The target is a peptidyl-prolyl cis-trans isomerase from Gammaproteobacteria, an enzyme of the kind that speeds rotation about the peptide bond preceding proline. Its site is built mostly from strands and loops, mixing hydrophobic side chains with polar and charged ones.

Target sequence: MDQQKIGPRSRVTFHFSLATTDGTEIASTFGDSPTTVTLGDGSLNEGLEHALYGLTSGEEQTLTLTPSQAFGPRDEGKTRRLPRSDFPAGMELAEGLVIAFETPGGEEVAGIVLALEEEEVEIDFNHPLAGQEVVFRVRILDVGPPPDDATGE

Starting minibinder, 81 residues: SNFPERVELEFEGRLKDPEKRRRAERLRRSLERVKRRMEERGESPVDIQIMLFFIYRAYAGILPLDPGDEVTVRIRLVPAQ

Co-folded model of the target and the binder:
Amino acid sequence: MDQQKIGPRSRVTFHFSLATTDGTEIASTFGDSPTTVTLGDGSLNEGLEHALYGLTSGEEQTLTLTPSQAFGPRDEGKTRRLPRSDFPAGMELAEGLVIAFETPGGEEVAGIVLALEEEEVEIDFNHPLAGQEVVFRVRILDVGPPPDDATGE
Amino acid sequence: SNFPERVELEFEGRLKDPEKRRRAERLRRSLERVKRRMEERGESPVDIQIMLFFIYRAYAGILPLDPGDEVTVRIRLVPAQ
Repeated sequence: MDQQKIGPRSRVTFHFSLATTDGTEIASTFGDSPTTVTLGDGSLNEGLEHALYGLTSGEEQTLTLTPSQAFGPRDEGKTRRLPRSDFPAGMELAEGLVIAFETPGGEEVAGIVLALEEEEVEIDFNHPLAGQEVVFRVRILDVGPPPDDATGE
Repeated sequence: SNFPERVELEFEGRLKDPEKRRRAERLRRSLERVKRRMEERGESPVDIQIMLFFIYRAYAGILPLDPGDEVTVRIRLVPAQ
């Protein structure tokens, strides 16, 4: 059986899971339907796509990816300590609460409450997995050409 | 918007305490709003899945359930349709 190796723009059907190194499972398709992506279409971040390169149908792999291989380093400039007075009176603040903020460029961004202190609120605007190692488990079910190459077949 | 997958958010609960019901409803609306905004920005379904998971995890840690409460939250990648 001629099996294609995963490369740029491969259409891949697979199961995957993402977990932190402490074993917390963040996302998983195992036990549900597999996902199908065309590499380069933006469905997966680039580091996760590169971890798939070279695999063929039927292969399974578990890798621990560094931040540079996964979701990048934390940017401490994206963590802010804001006085509680910056928040509307009566707003219930809690760890994990998502608050919309406007950047200087006018873009609306979400920030996640990291900590509540007596006079300040710590807000994180980083990607939730920035700076973390992630465990990326995959089971490859099918590898095919990109959909545009399949036109007219 | 043209990804082959999308994030499906399922949030169902039977909560006896009216205050908990109100807080759960605010969380549901927040999760849906974040999902919509990330979709509007063209962010990937995997990134949306991750963001919603962490928001829910952090919120769940401050809303403990009583005996008899039932909450089901599923955040899944499903085929686009």

Every structure and outcome here is computed, and none is measured. Each round swaps binder residues and compares the result with the baseline, the best design so far. The starting design has no reliable pose on the target.

## Round 1: Gly61Arg

Gly61Arg leaves the predicted binding essentially unchanged. The long, positive side chain on the binder's second helix finds no lasting partner on the target, and the baseline stays.

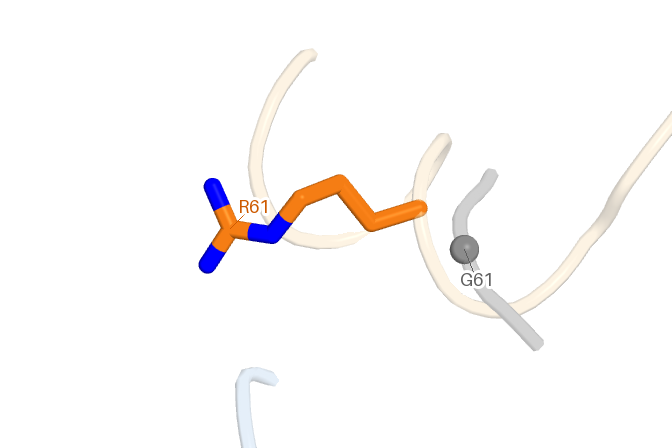
Gly61Arg, with no target residue near enough to draw; close-ups show old side chains in gray, new ones in orange and target residues in blue. Dashes in these pictures mark polar contacts in a single prediction; the text counts only contacts that most of the models share.

## Round 2: Phe3Leu

Phe3Leu brings a predicted loss and is dropped. It replaces an aromatic ring in the binder's N-terminal loop with a smaller, branched group. Neither version has a dependable pose, so contacts cannot explain the result.

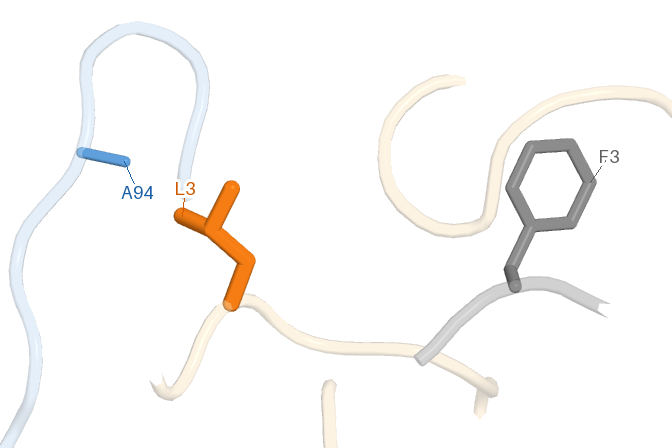
Phe3Leu and target Ala94, with the old binder laid onto the new pose.

## Round 3: Pro4Gly

With Pro4Gly, the modelled interaction gets weaker. Glycine loosens a backbone that proline restrains, which may be costly in this loop, but the pose remains uncertain. Proline stays.

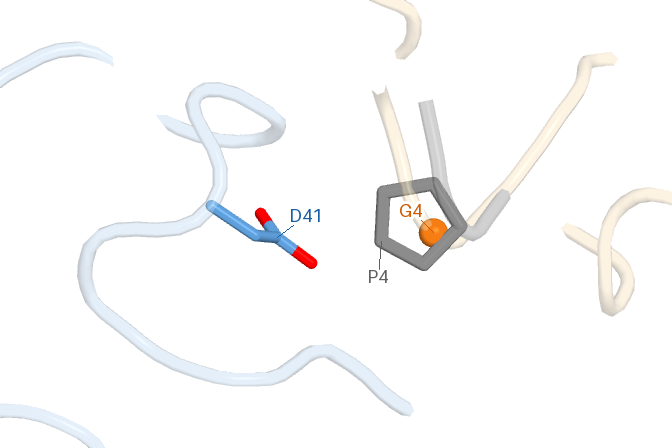
Pro4Gly and target Asp41, with the old binder laid onto the new pose.

## Round 4: Phe53Tyr

Phe53Tyr is predicted to destabilize the complex and is discarded. It adds a hydroxyl to a ring on the second helix, with no settled pose before or after to show why that hurts.

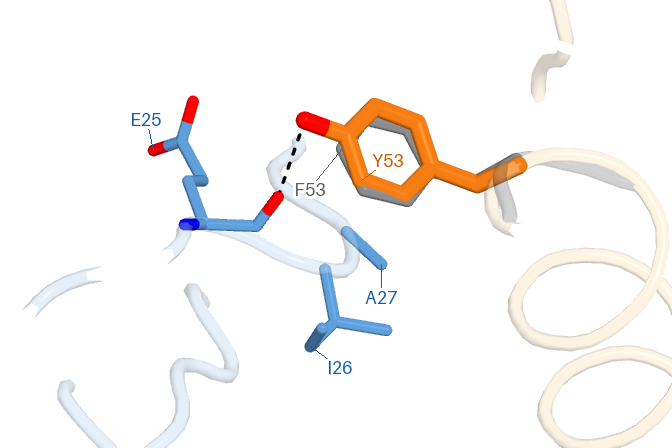
Phe53Tyr and target Glu25, Ile26 and Ala27, with the old binder laid onto the new pose.

## Round 5: Asp47Ser

For Asp47Ser, the predicted effect is negative. The second helix loses a charge, but the binder's placement is still too uncertain to suggest a cause. The starting design remains the baseline.

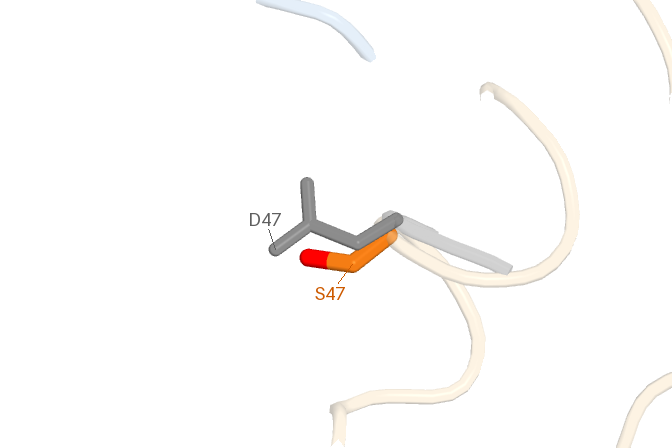
Asp47Ser, with no target residue near enough to draw.

## Round 6: Val46Leu

Val46Leu gives a predicted gain and becomes the baseline. The binder now takes a definite pose, with Leu46 on the second helix resting against target Phe16. Leucine reaches farther than valine and suits helices better; either property could help seat it against this hydrophobic ring.

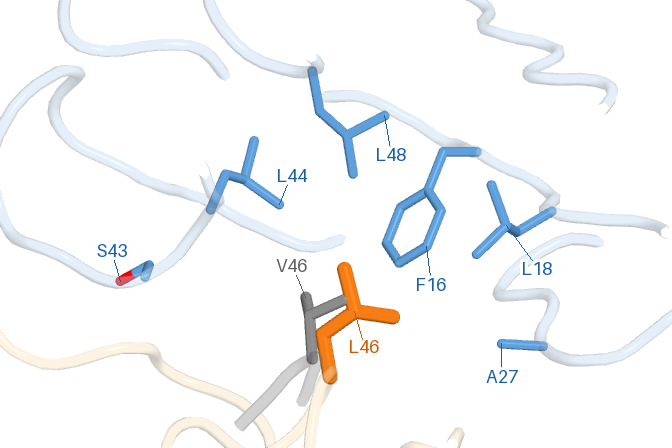
Val46Leu among target Phe16, Leu18, Leu44 and Leu48.

## Round 7: Pro4Arg + Arg41Trp + Phe53Arg

Pro4Arg + Arg41Trp + Phe53Arg produces a large predicted loss. In the baseline, Pro4 grazes target Thr35 and Thr36, Arg41 on the first helix hydrogen-bonds to the backbone of target Glu108, and Phe53 lies against target Thr24, Glu25 and Ile26. The variant has no reliable pose and is dropped. Putting a charge in place of the packed ring may be costly, but no swap can be singled out.

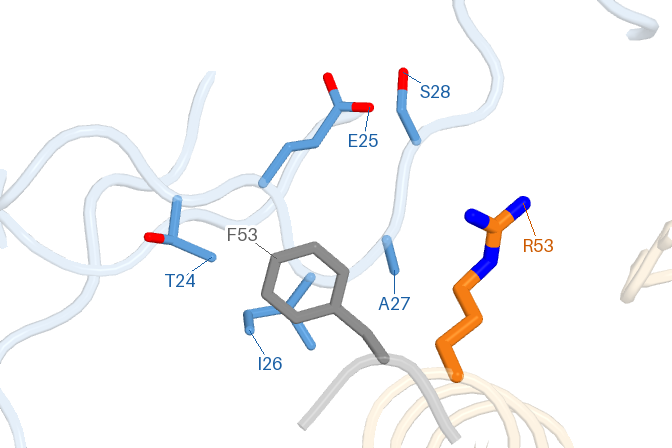
Phe53Arg beside target Thr24, Glu25 and Ile26.

## Round 8: Ile50Phe

Ile50Phe is predicted to destabilize the complex greatly. Ile50, on the second helix, nestles among target Leu18, Ile26, Phe71, His127, Pro128 and Leu129. With phenylalanine the pose becomes uncertain, suggesting that this largely hydrophobic pocket cannot fit a broad, rigid ring. Isoleucine stays.

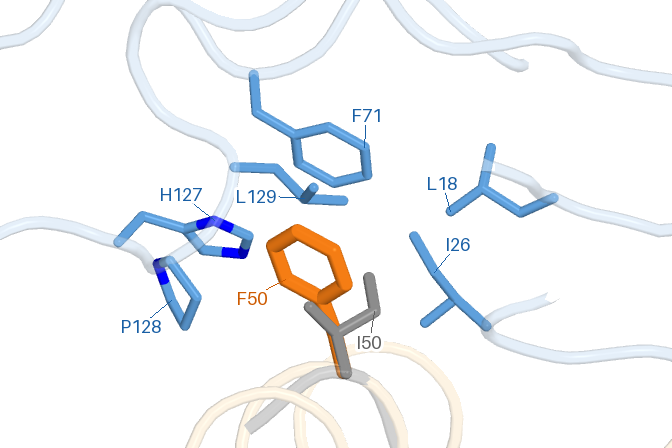
Ile50Phe laid onto the earlier pose, among target Leu18, Ile26, Phe71 and His127 to Leu129.

## Round 9: Ile50Tyr

With Ile50Tyr, the modelled interaction gets much weaker, and the swap is dropped. The defined pose again disappears, along with isoleucine's pocket contacts. Since rings with and without a hydroxyl both fare badly, size and shape are the likely problem.

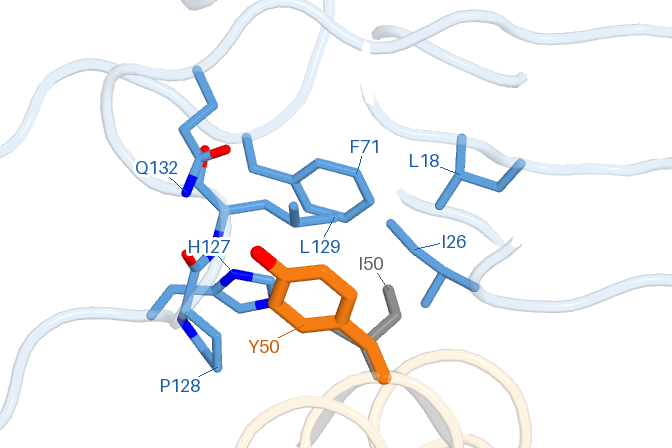
Ile50Tyr laid onto the earlier pose, among target Leu18, Ile26, Phe71, His127 to Leu129 and Gln132.

## Round 10: Pro4Glu

Pro4Glu is predicted to stabilize the complex and is carried forward. Where proline only brushed the surface, glutamate forms a salt bridge with target Arg11 and a hydrogen bond to target Thr38. Binder Phe3 also gains contact with target Gly42, and binder Glu5 hydrogen-bonds to the backbone of target Thr36.

These additions apparently outweigh the costs: Glu4 sits near the like-charged target Asp41, binder Arg57 loses its salt bridge to target Asp22, and binder Ile62 leaves target Glu95.

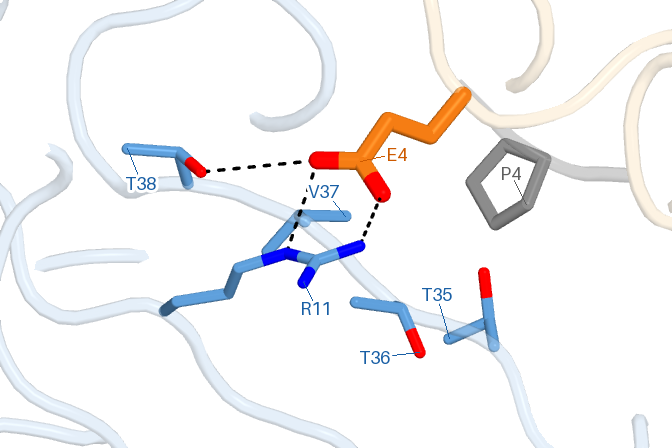
Pro4Glu near target Arg11 and Thr35 to Thr38.

## Round 11: Arg41Lys

Arg41Lys makes little predicted difference. Lysine keeps the positive charge and the hydrogen bond to the backbone of target Glu108, so either donor seems adequate. The baseline retains arginine.

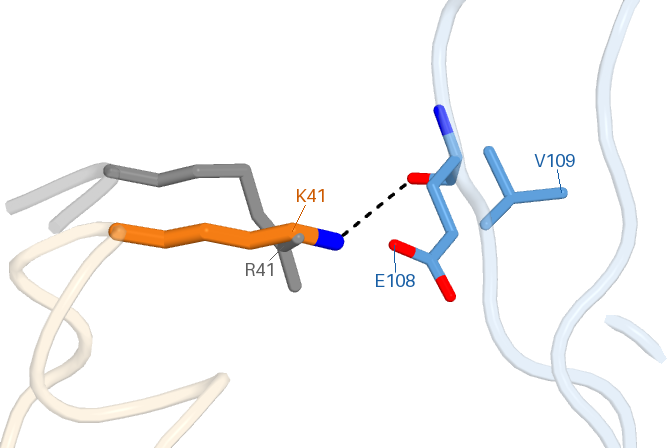
Arg41Lys beside target Glu108 and Val109.

## Round 12: Phe53Leu

The predicted effect of Phe53Leu is strongly negative, so phenylalanine stays. Its ring covers target Thr24 and Ile26, whereas the leucine variant has no dependable pose. Hydrophobicity alone seems insufficient. Given the earlier loss with tyrosine, this spot may need a flat ring without a polar tip.

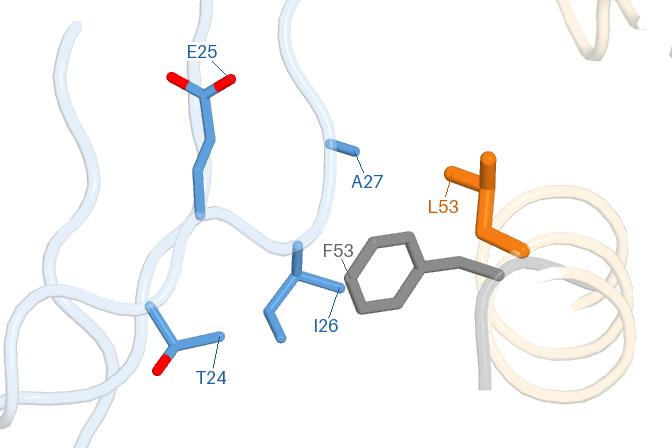
Phe53Leu beside target Thr24 to Ala27.

## Round 13: Arg23Tyr

Arg23Tyr has a roughly neutral predicted effect and is not kept. A salt bridge from the first helix to target Glu92 gives way to a glancing contact, suggesting that this charge pair contributes little.

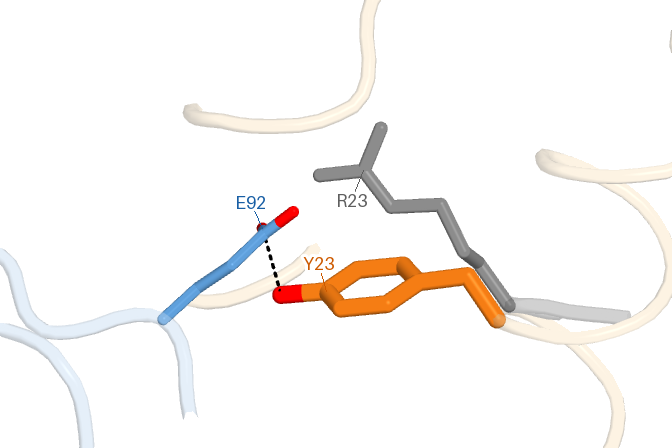
Arg23Tyr beside target Glu92.

## Round 14: Glu4His

Under Glu4His, the modelled interaction gets weaker. Histidine holds no steady contact, giving up the links to target Arg11 and Thr38, and binder Phe3 comes away from target Gly42 and Ser43. The negative charge probably helps pin this loop down, and glutamate stays.

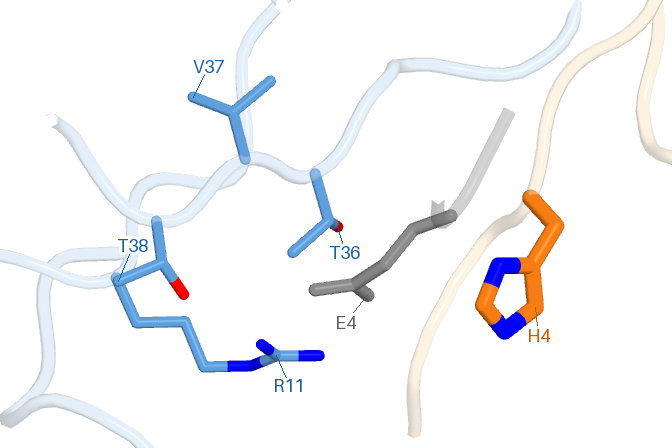
Glu4His near target Arg11 and Thr36 to Thr38.

## Round 15: Phe3Tyr + Glu5Phe + Gly61Arg

Phe3Tyr + Glu5Phe + Gly61Arg yields a large predicted gain and becomes the baseline. Tyr3 keeps the contacts with target Gly42 and Ser43. On the binder's first strand, Phe5 gives up glutamate's hydrogen bonds to target Thr35 and Thr36 and lies against Thr35 and Ser43. Arg61 just skims target Glu95.

Elsewhere, binder Pro79 meets target Ser33, while binder Arg37 stops packing against target Glu108. Binder Glu4 loses its hydrogen bond to target Thr38 but escapes the nearby charge of target Asp41. The ring's broader surface at position 5 may help, but the credit cannot be divided: Gly61Arg was neutral alone only in the starting design, and the other swaps are untested singly.

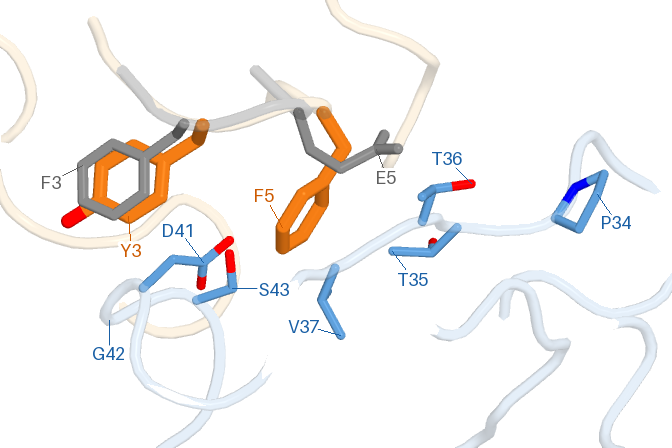
Glu5Phe and Phe3Tyr near target Pro34 to Val37 and Asp41 to Ser43.

## Round 16: Leu46Lys + Met51Lys + Phe53Trp

Leu46Lys + Met51Lys + Phe53Trp is predicted to destabilize the complex severely and is discarded. In the baseline, Leu46 touches target Phe16, Met51 touches target Ile112 and Pro128, and Phe53 spans target Thr24 to Ile26. No reliable pose survives. Two charges facing hydrophobic surfaces and an enlarged ring could each contribute.

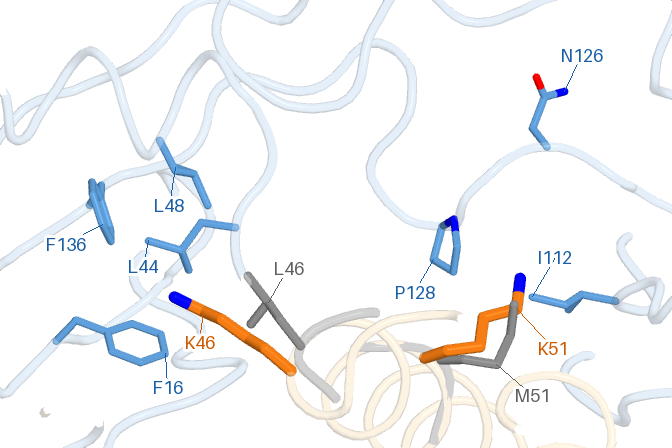
Leu46Lys and Met51Lys laid onto the earlier pose, near target Phe16, Leu44, Ile112 and Pro128.

## Round 17: Phe5Tyr + Ser44His + Ile62Thr

Phe5Tyr + Ser44His + Ile62Thr brings a steep predicted loss, leaving the baseline in place. Tyr5 keeps target Thr35 but trades Ser43 for Val37. In the loop before the second helix, His44 also leaves target Ser43, hydrogen-bonding instead to the backbone of target Gly42. Thr62, like isoleucine, merely brushes target Ala94.

Binder Arg37 regains its packing on target Glu108, while binder Glu4 again approaches target Asp41. That repulsion and the lost Ser43 contacts may matter, though no single swap can be blamed.

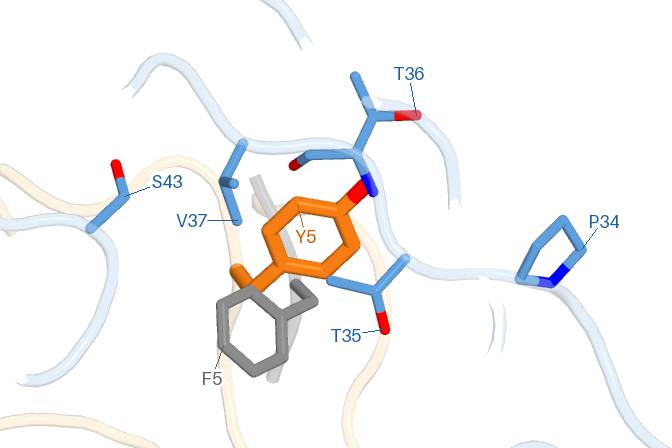
Phe5Tyr near target Thr35, Val37 and Ser43.

## Round 18: Ile55Ala

With Ile55Ala, the modelled interaction stays about as strong. Alanine on the second helix still touches target Val98, and binder Met51 joins it. Binder Arg41 and Arg61 gain hydrogen bonds to the backbones of target Glu108 and Glu95, respectively, while binder Phe53 loses target Glu25. Small adjustments may offset the missing bulk. Isoleucine is retained.

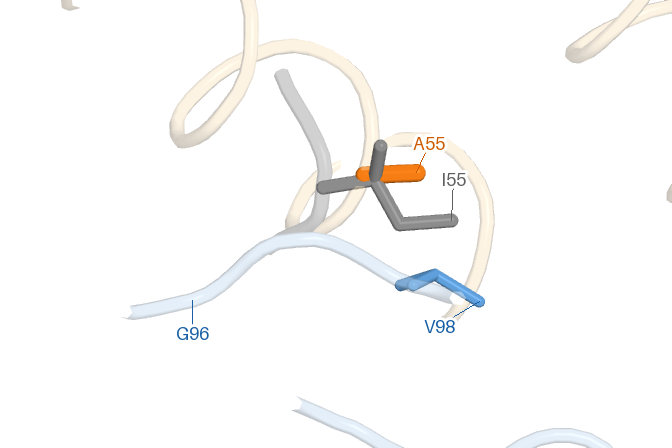
Ile55Ala beside target Gly96 and Val98.

## What this target wants

The best design comes from round 15 and carries Phe3Tyr + Pro4Glu + Glu5Phe + Val46Leu + Gly61Arg. It shows a large predicted gain over the start, with a confidently modelled interface.

Final sequence: SNYEFRVELEFEGRLKDPEKRRRAERLRRSLERVKRRMEERGESPLDIQIMLFFIYRAYARILPLDPGDEVTVRIRLVPAQ

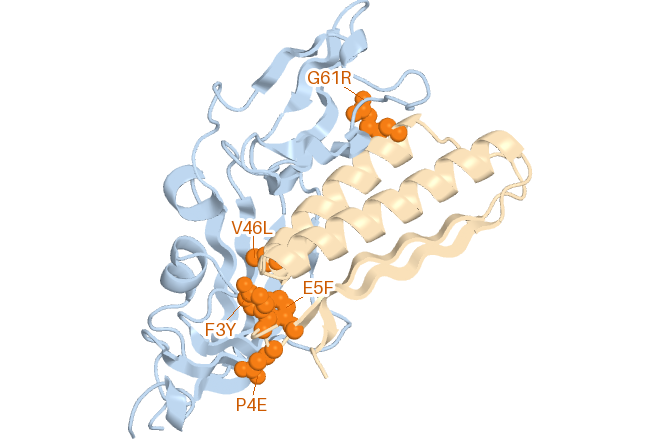
The final complex, with the target in pale blue, the binder in pale orange and side chains that differ from the start as orange spheres.

The predictions favor a closely fitted hydrophobic face on the binder's second helix: leucine at 46 against target Phe16, isoleucine at 50 in the pocket around target Leu18, Ile26 and Phe71, and phenylalanine at 53 over target Thr24 to Ile26. Binder Met51 and Phe54 extend that face onto target Pro128, and binder Asp47 hydrogen-bonds to target His127.

Near the binder's N-terminus, they favor glutamate at 4, paired with target Arg11. The best design flanks it with Tyr3 and Phe5, both against target Ser43, though their individual worth is unresolved. Positions 23, 41 and 55 tolerate the single swaps tried there.

The predictions argue against aromatic rings at 50, leucine or tyrosine at 53, and giving up the negative charge at 4. Positive charges on the hydrophobic face also look unfavorable, although that evidence comes only from combined swaps.